# Designing an antibody against a Bacillus acyl carrier protein

The antibody Fv studied here covers a patch of helices and loops on a Bacillus acyl carrier protein, where hydrophobic side chains lie alongside acidic ones.

Target: MSETISKKVRLIISDVAEMEIEQIDFNSDLIDDLGIDSMMTLEIVTELERTFHIKLEEEELQDITDVNSVIEVVSKKIK

Starting design: VH: EVKLLESGPGLVQPSQTLSLTCTVSGFSISKSAMSWVRQPPGKGLEWIAAISGKGNTFYNSALKSRLSINRDTSKSQVFLKMNSLQTEDTAIYFCTRLNLFTQRAYWGPGTMVTVSS VL: DIQMTQSPPSLSASLGDKVTITCQASQDVIILLAWYQQKPGKAPRQLIRYASDLTLGTPSRFSGSGSGRDFSFSISNVASEDIASYYCLQNASGYTFGAGTKLEIK

All structures and effects on binding come from computer prediction, not laboratory measurement. Numbering is sequential along each chain; antibody residues are marked VH or VL. Each mutant is compared with its parent, the best design so far.

## Mutant 1

Could VH Ser32 to Leu, Asn56 to Asp, Phe101 to Lys and Thr102 to Ser boost binding? No, predicted binding falls sharply.

The parent's VH Phe101, in CDR-H3, lies against target Leu30, Thr41, Val45, Leu61 and Ile64, a largely hydrophobic site that probably resists lysine's charge. VH Asp56 also puts an acid where asparagine hydrogen-bonded to target Asp32. No reliable pose emerges, and the parent stays.

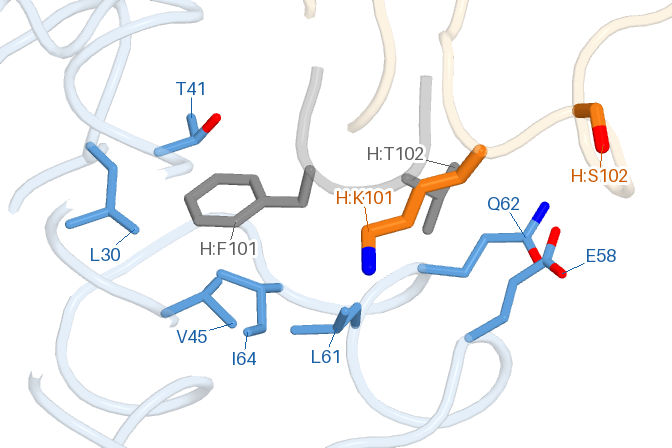
VH Phe101 to Lys and Thr102 to Ser near target Val45 and Leu61, with old side chains gray, new ones orange and target residues blue. Each close-up shows one of several predicted models, with close polar atoms joined by dashes; only those that persist from model to model count as bonds in the text.

## Mutant 2

Is affinity likely to rise or fall with VH Gly53 to Leu, Lys54 to Asn and Phe101 to Tyr, plus VL Leu32 to Ile? It likely falls steeply.

Asparagine cannot replace VH Lys54's salt bridge to target Asp33, and tyrosine brings a hydroxyl to the hydrophobic site. Either could explain why the model cannot place this mutant.

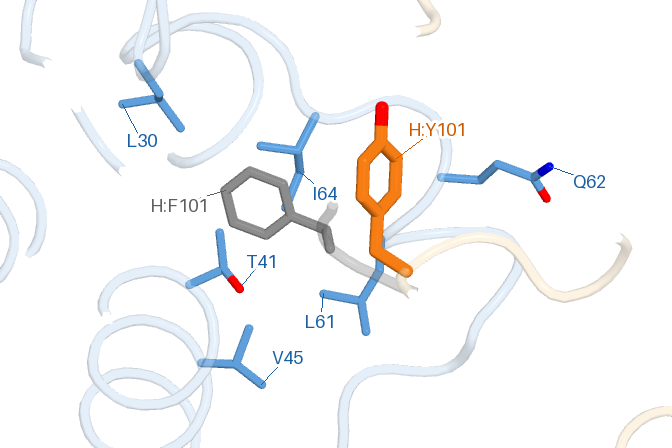
VH Phe101 to Tyr beside target Leu30, Val45 and Ile64.

## Mutant 3

Do VH Gly53 to Leu, Asn56 to Gly and Tyr106 to Gln, plus VL Val29 to Pro, compromise binding? Yes, severely, the model predicts.

Of these residues, only VH Asn56 makes a firm contact, with target Asp32; the others merely graze the target. The contacts hardly explain so large a loss, though changing glycines and adding proline may reshape the loops.

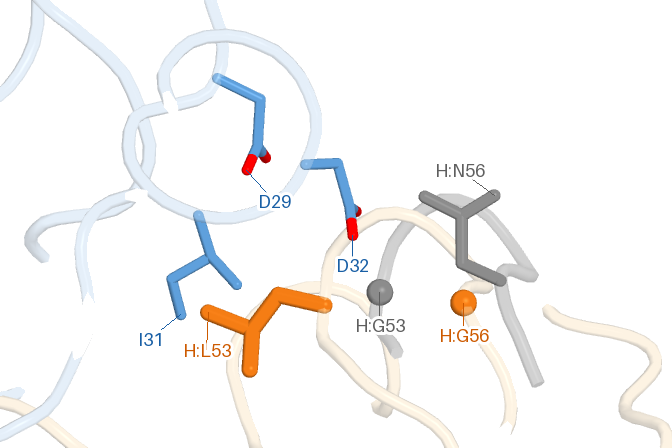
VH Gly53 to Leu and Asn56 to Gly near target Ile31 and Asp32.

## Mutant 4

Could VH Arg97 to Gln and Thr102 to Leu strengthen binding? No, they likely weaken it greatly.

VH Thr102 rests against target Glu58, Leu61 and Gln62, while VH Arg97 only brushes Gln62. Leucine may be too bulky for that partly polar spot, or the arginine may support CDR-H3.

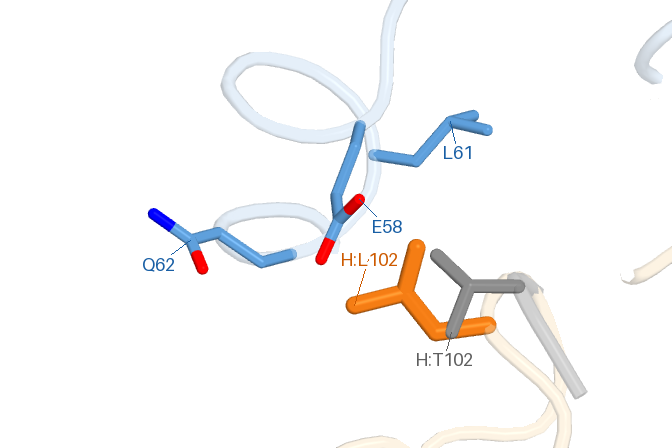
VH Thr102 to Leu beside target Glu58, Leu61 and Gln62.

## Mutant 5

Do VH Thr102 to Pro and VL Tyr50 to Gly gain or lose affinity? A large loss is expected.

Glycine removes the CDR-L2 ring that covers target Leu42, and proline constrains the CDR-H3 backbone next to target Leu61. Both plausibly spoil the fit, and no convincing complex forms in the model.

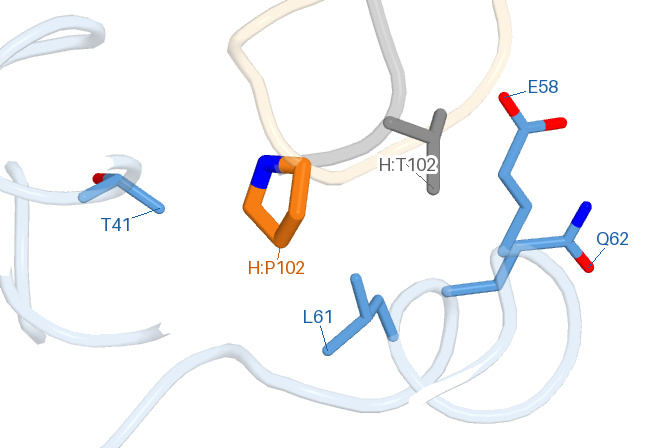
VH Thr102 to Pro near target Glu58, Leu61 and Gln62.

## Mutant 6

Is binding compromised by VH Phe101 to Pro and VL Tyr50 to Trp? Yes, it is predicted to be far weaker.

Proline is nonpolar but probably cannot reach across the target's hydrophobic site as phenylalanine does. That could mask any effect of the larger VL ring beside target Leu42.

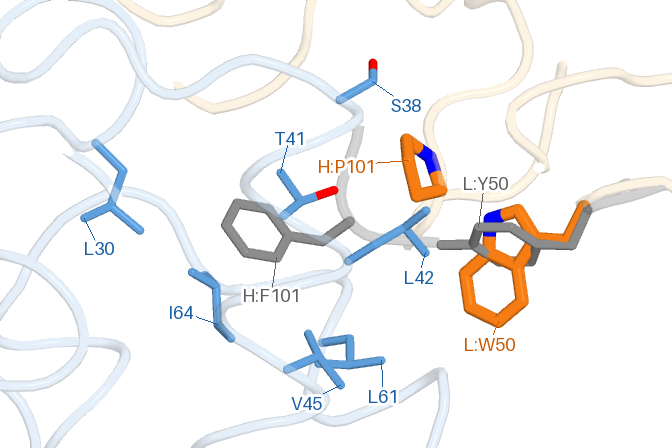
VH Phe101 to Pro and VL Tyr50 to Trp near target Leu42, Val45 and Ile64.

## Mutant 7

Could VH Leu100 to Ser and VL Leu32 to His improve affinity? No, computed affinity drops markedly.

VH Leu100 touches target Ile31 and hydrogen-bonds to Thr41 through backbone, while VL Leu32 nestles against target Ser38, Met39 and Leu42. Polar replacements likely cover these mostly greasy partners poorly.

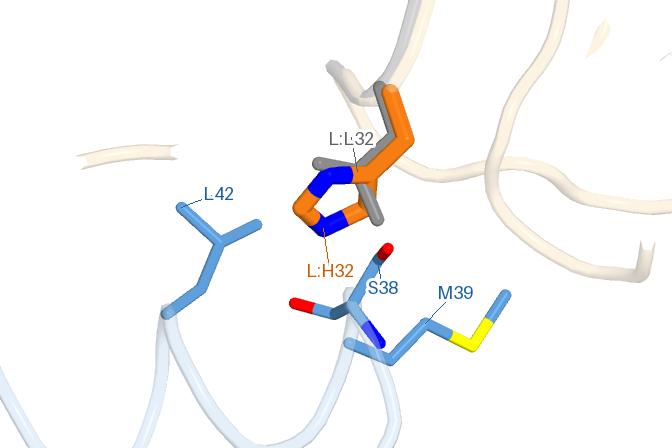
VL Leu32 to His beside target Ser38, Met39 and Leu42.

## Mutant 8

Which way does affinity move with VH Arg97 to Gly and Thr102 to Tyr, plus VL Tyr50 to Gly and Asn91 to His? Far down, according to the prediction.

Target Leu42 again loses its tyrosine partner, and rings replace both the compact VH Thr102 and VL Asn91, which hydrogen-bonds to target Ser38. Lost packing and crowding may both contribute.

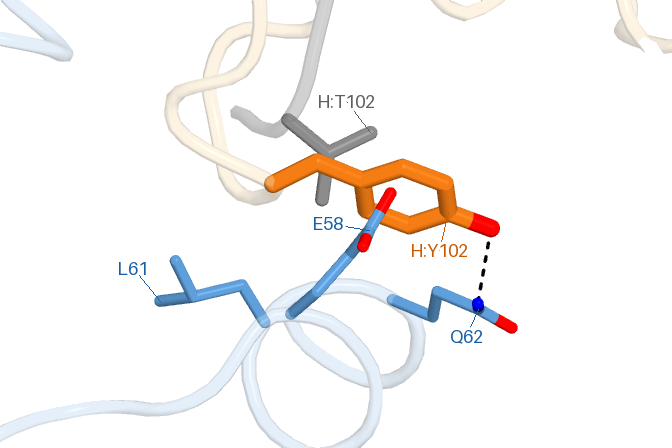
VH Thr102 to Tyr near target Glu58, Leu61 and Gln62.

## Mutant 9

Do VH Leu100 to Lys and Phe101 to Tyr, plus VL Tyr50 to Asp and Ala92 to Phe, impair binding? Yes, the modelled loss is large.

Charges arrive at positions that contacted target Ile31 and Leu42, and a bulky ring replaces the alanine against target Met39. Burying unpaired charges is costly, which may be why no dependable pose remains.

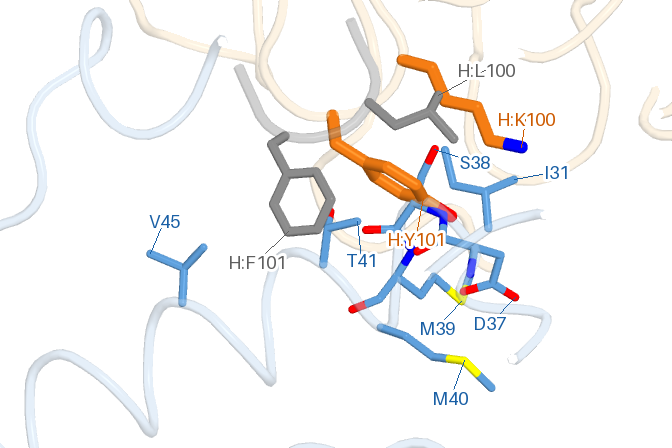
VH Leu100 to Lys and Phe101 to Tyr near target Ile31, Thr41 and Val45.

## Mutant 10

Could VL Tyr50 to Phe and Asn91 to Asp boost binding? No, they likely reduce it substantially.

Phenylalanine keeps a ring for target Leu42, lacking only the hydroxyl. Suspicion therefore leans toward the new negative charge beside Ser38 of this acidic target, although neither mutation is tried alone. The starting design remains the parent.

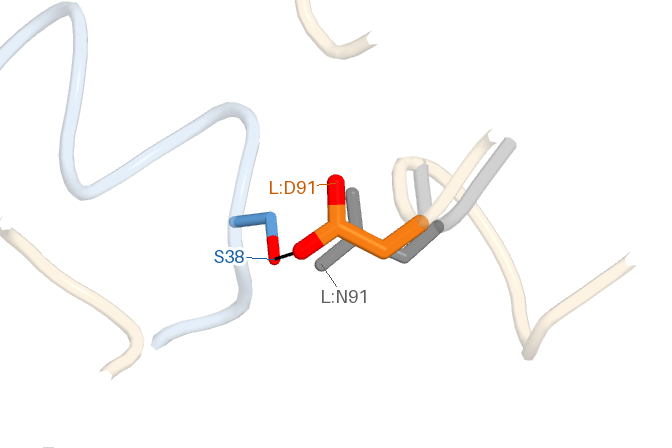
VL Asn91 to Asp beside target Ser38.

## Mutant 11

Is affinity gained or lost with VH Ile29 to Leu and Ala33 to Trp, plus VL Asp53 to Glu and Thr55 to Val? It is likely gained.

None of the old residues steadily touches the target. Now VH Trp33 grazes target Ile31 and VL Glu53 grazes target Lys55. Elsewhere, VL Ile30 picks up target Leu42, while VL Asn91 loses one hydrogen bond to Ser38. Such modest changes suggest a subtle reseating, without identifying a cause. All four mutations enter the new parent.

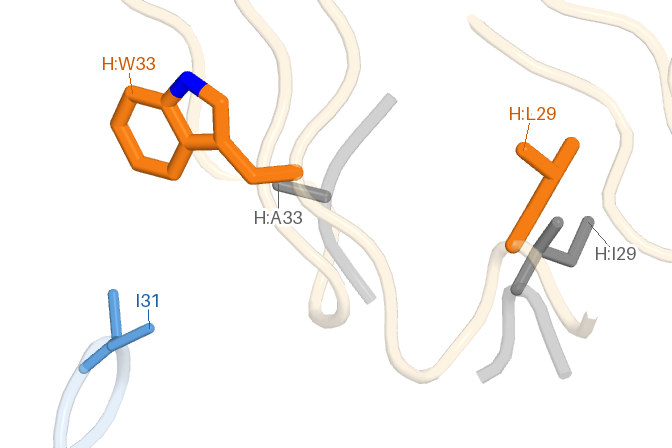
VH Ala33 to Trp and Ile29 to Leu, shown with target Ile31.

## Mutant 12

Do VH Ser30 to Arg and Phe101 to Trp, plus VL Ile30 to Val and Leu33 to Ile, compromise binding? No, they are predicted to improve it.

In this parent, VH Phe101 contacts target Leu30, Thr41 and Ile64. Tryptophan keeps these and also reaches Ile44 and Val45, so fuller hydrophobic packing is a plausible, though not isolated, cause. VL Val30 retains target Met39 and Leu42; VH Arg30 and VL Ile33 make no lasting contact. VH Asn56 loses its hydrogen bond to target Asp32, and VL Arg49 its packing against Glu58. This mutant becomes the parent.

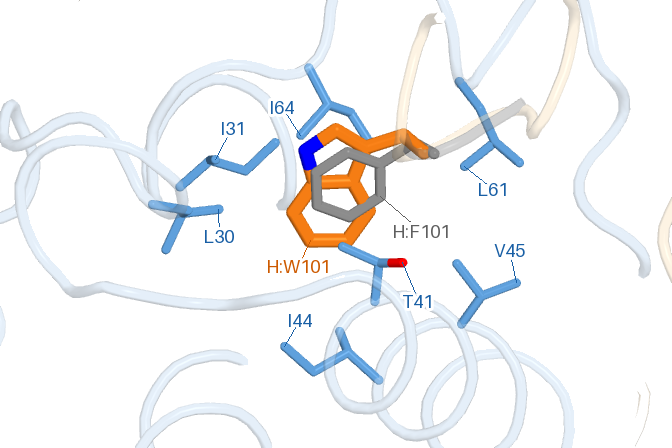
VH Phe101 to Trp among target Leu30, Ile44, Val45 and Ile64.

## Mutant 13

Could VH Trp101 to Lys and Thr102 to Ser, plus VL Val29 to Ile and Leu32 to Phe, raise affinity? No, it likely plunges.

As in mutant 1, lysine replaces the aromatic ring at a hydrophobic site, and serine drops a methyl group near target Leu61. VL Phe32 may also crowd target Met39 and Leu42.

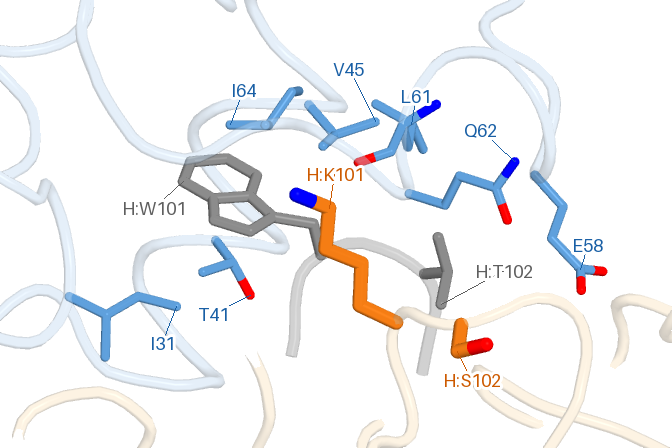
VH Trp101 to Lys and Thr102 to Ser near target Val45, Leu61 and Ile64.

## Mutant 14

Should affinity rise or fall with VH Arg30 to Thr, Trp101 to Lys and Thr102 to Ser, plus VL Leu32 to Phe? The model expects a steep fall.

VH Arg30 has no steady contact in the parent. The other mutations are shared with mutant 13, pointing to a common cause, most plausibly the loss of tryptophan's packing.

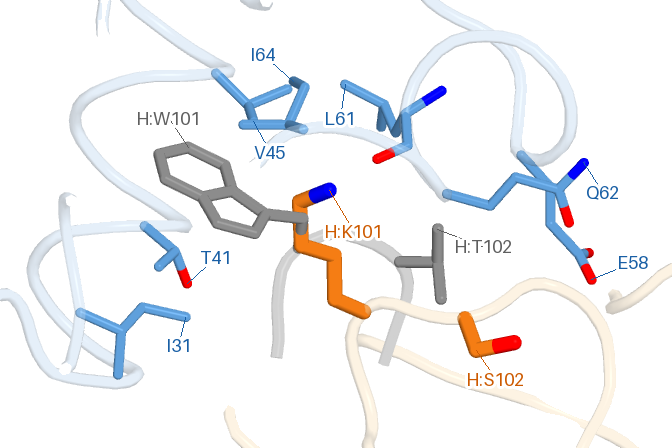
VH Trp101 to Lys and Thr102 to Ser beside target Thr41, Val45 and Glu58.

## Mutant 15

Is binding harmed by VH Ser52 to Thr, plus VL Val30 to Ile, Ile31 to Trp and Leu32 to Trp? Yes, greatly, in the prediction.

All three CDR-L1 residues contact target Leu42. VL Ile30 was tolerated in earlier parents and VH Ser52 only skims target Asp32, so the adjacent tryptophans are the likelier problem, perhaps overfilling the space along this helix.

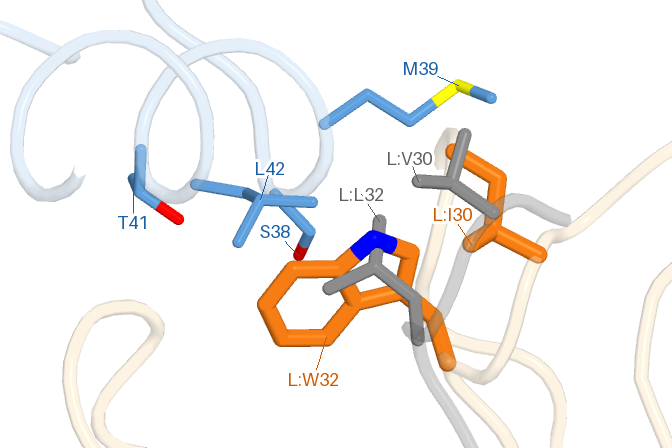
VL Leu32 to Trp and Val30 to Ile beside target Met39 and Leu42.

## Mutant 16

Could VH Ser52 to Trp and Gly55 to Arg boost binding? Yes, they likely do.

Where serine scarcely reached target Asp32, VH Trp52 hydrogen-bonds to the backbone of target Gly35 and lies against Asp37. Its indole offers both an NH donor and a broad face, which may suit this loop. VH Arg55 makes no steady contact, but framework VH Arg71 gains a salt bridge to target Asp32, and VH Leu100 adds Asp37 and Ser38. Backbone hydrogen bonds from VH Gly53 to Asp32 and VL Asn91 to Ser38 disappear. Both mutations carry forward.

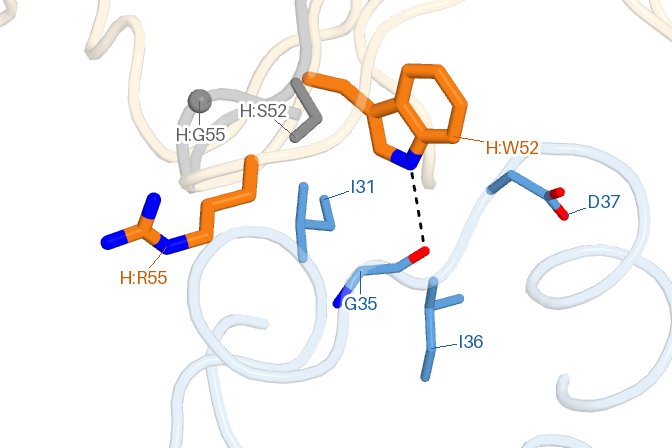
VH Ser52 to Trp and Gly55 to Arg, shown with target Gly35, Ile36 and Asp37.

## Mutant 17

Do VH Trp33 to Arg, Asn56 to Leu, Leu100 to Thr and Trp101 to Thr compromise binding? Yes, predicted binding is far poorer.

VH Trp33 and Asn56 touch the target only lightly, but VH Leu100 and Trp101 span a surface from target Ile31 to Ile64. Small, polar threonines probably leave much of it uncovered. The parent stays.

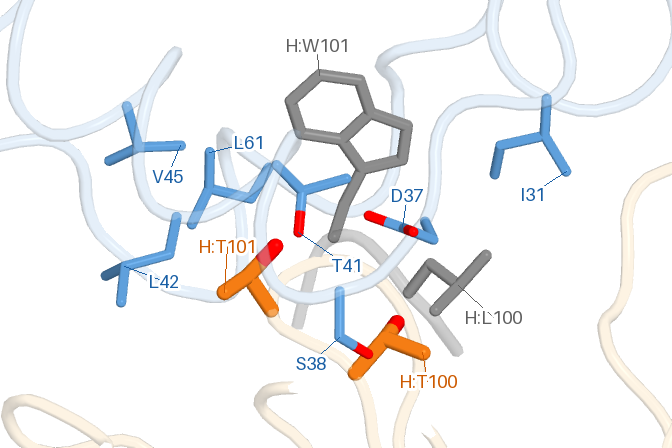
VH Leu100 to Thr and Trp101 to Thr near target Ile31, Thr41 and Val45.

## What this target wants

Mutant 16, which includes the mutations of mutants 11 and 12, is the best design and is predicted to bind far better than the start.

Final design: VH: EVKLLESGPGLVQPSQTLSLTCTVSGFSLRKSWMSWVRQPPGKGLEWIAAIWGKRNTFYNSALKSRLSINRDTSKSQVFLKMNSLQTEDTAIYFCTRLNLWTQRAYWGPGTMVTVSS VL: DIQMTQSPPSLSASLGDKVTITCQASQDVVILIAWYQQKPGKAPRQLIRYASELVLGTPSRFSGSGSGRDFSFSISNVASEDIASYYCLQNASGYTFGAGTKLEIK

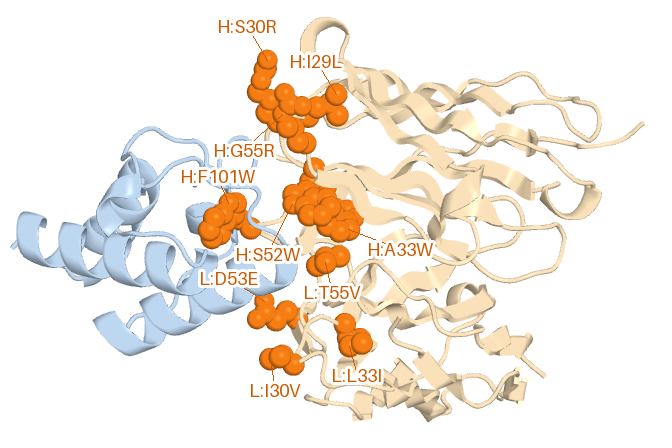
The final complex, with the target pale blue, the antibody pale orange and side chains changed from the start as orange spheres.

Because mutations always come in groups, preferences at single positions are inferences. The predictions favor a large, hydrophobic aromatic at VH 101, with tryptophan covering target Leu30, Thr41, Ile44, Val45, Leu61 and Ile64, flanked by VH Leu100 and Thr102. Around target Met39 and Leu42, they favor medium aliphatic side chains at VL 30 to 32, together with VL Tyr50.

At the acidic edges, they favor positive charges and hydrogen-bond donors. In the final model, VH Arg30 and Arg71 pair with target Asp32, VH Lys54 with Asp33, and VH Arg104 and VL Arg49 with Glu58. VH Trp52 bonds to the target's Gly35 backbone, and VH Gln103 to Ser38.

The predictions argue against charged or small polar residues at VH 100 and 101, tyrosine at VH 101, proline at VH 101 or 102, rings at VL 32, and new acids beside target Asp32 or Ser38.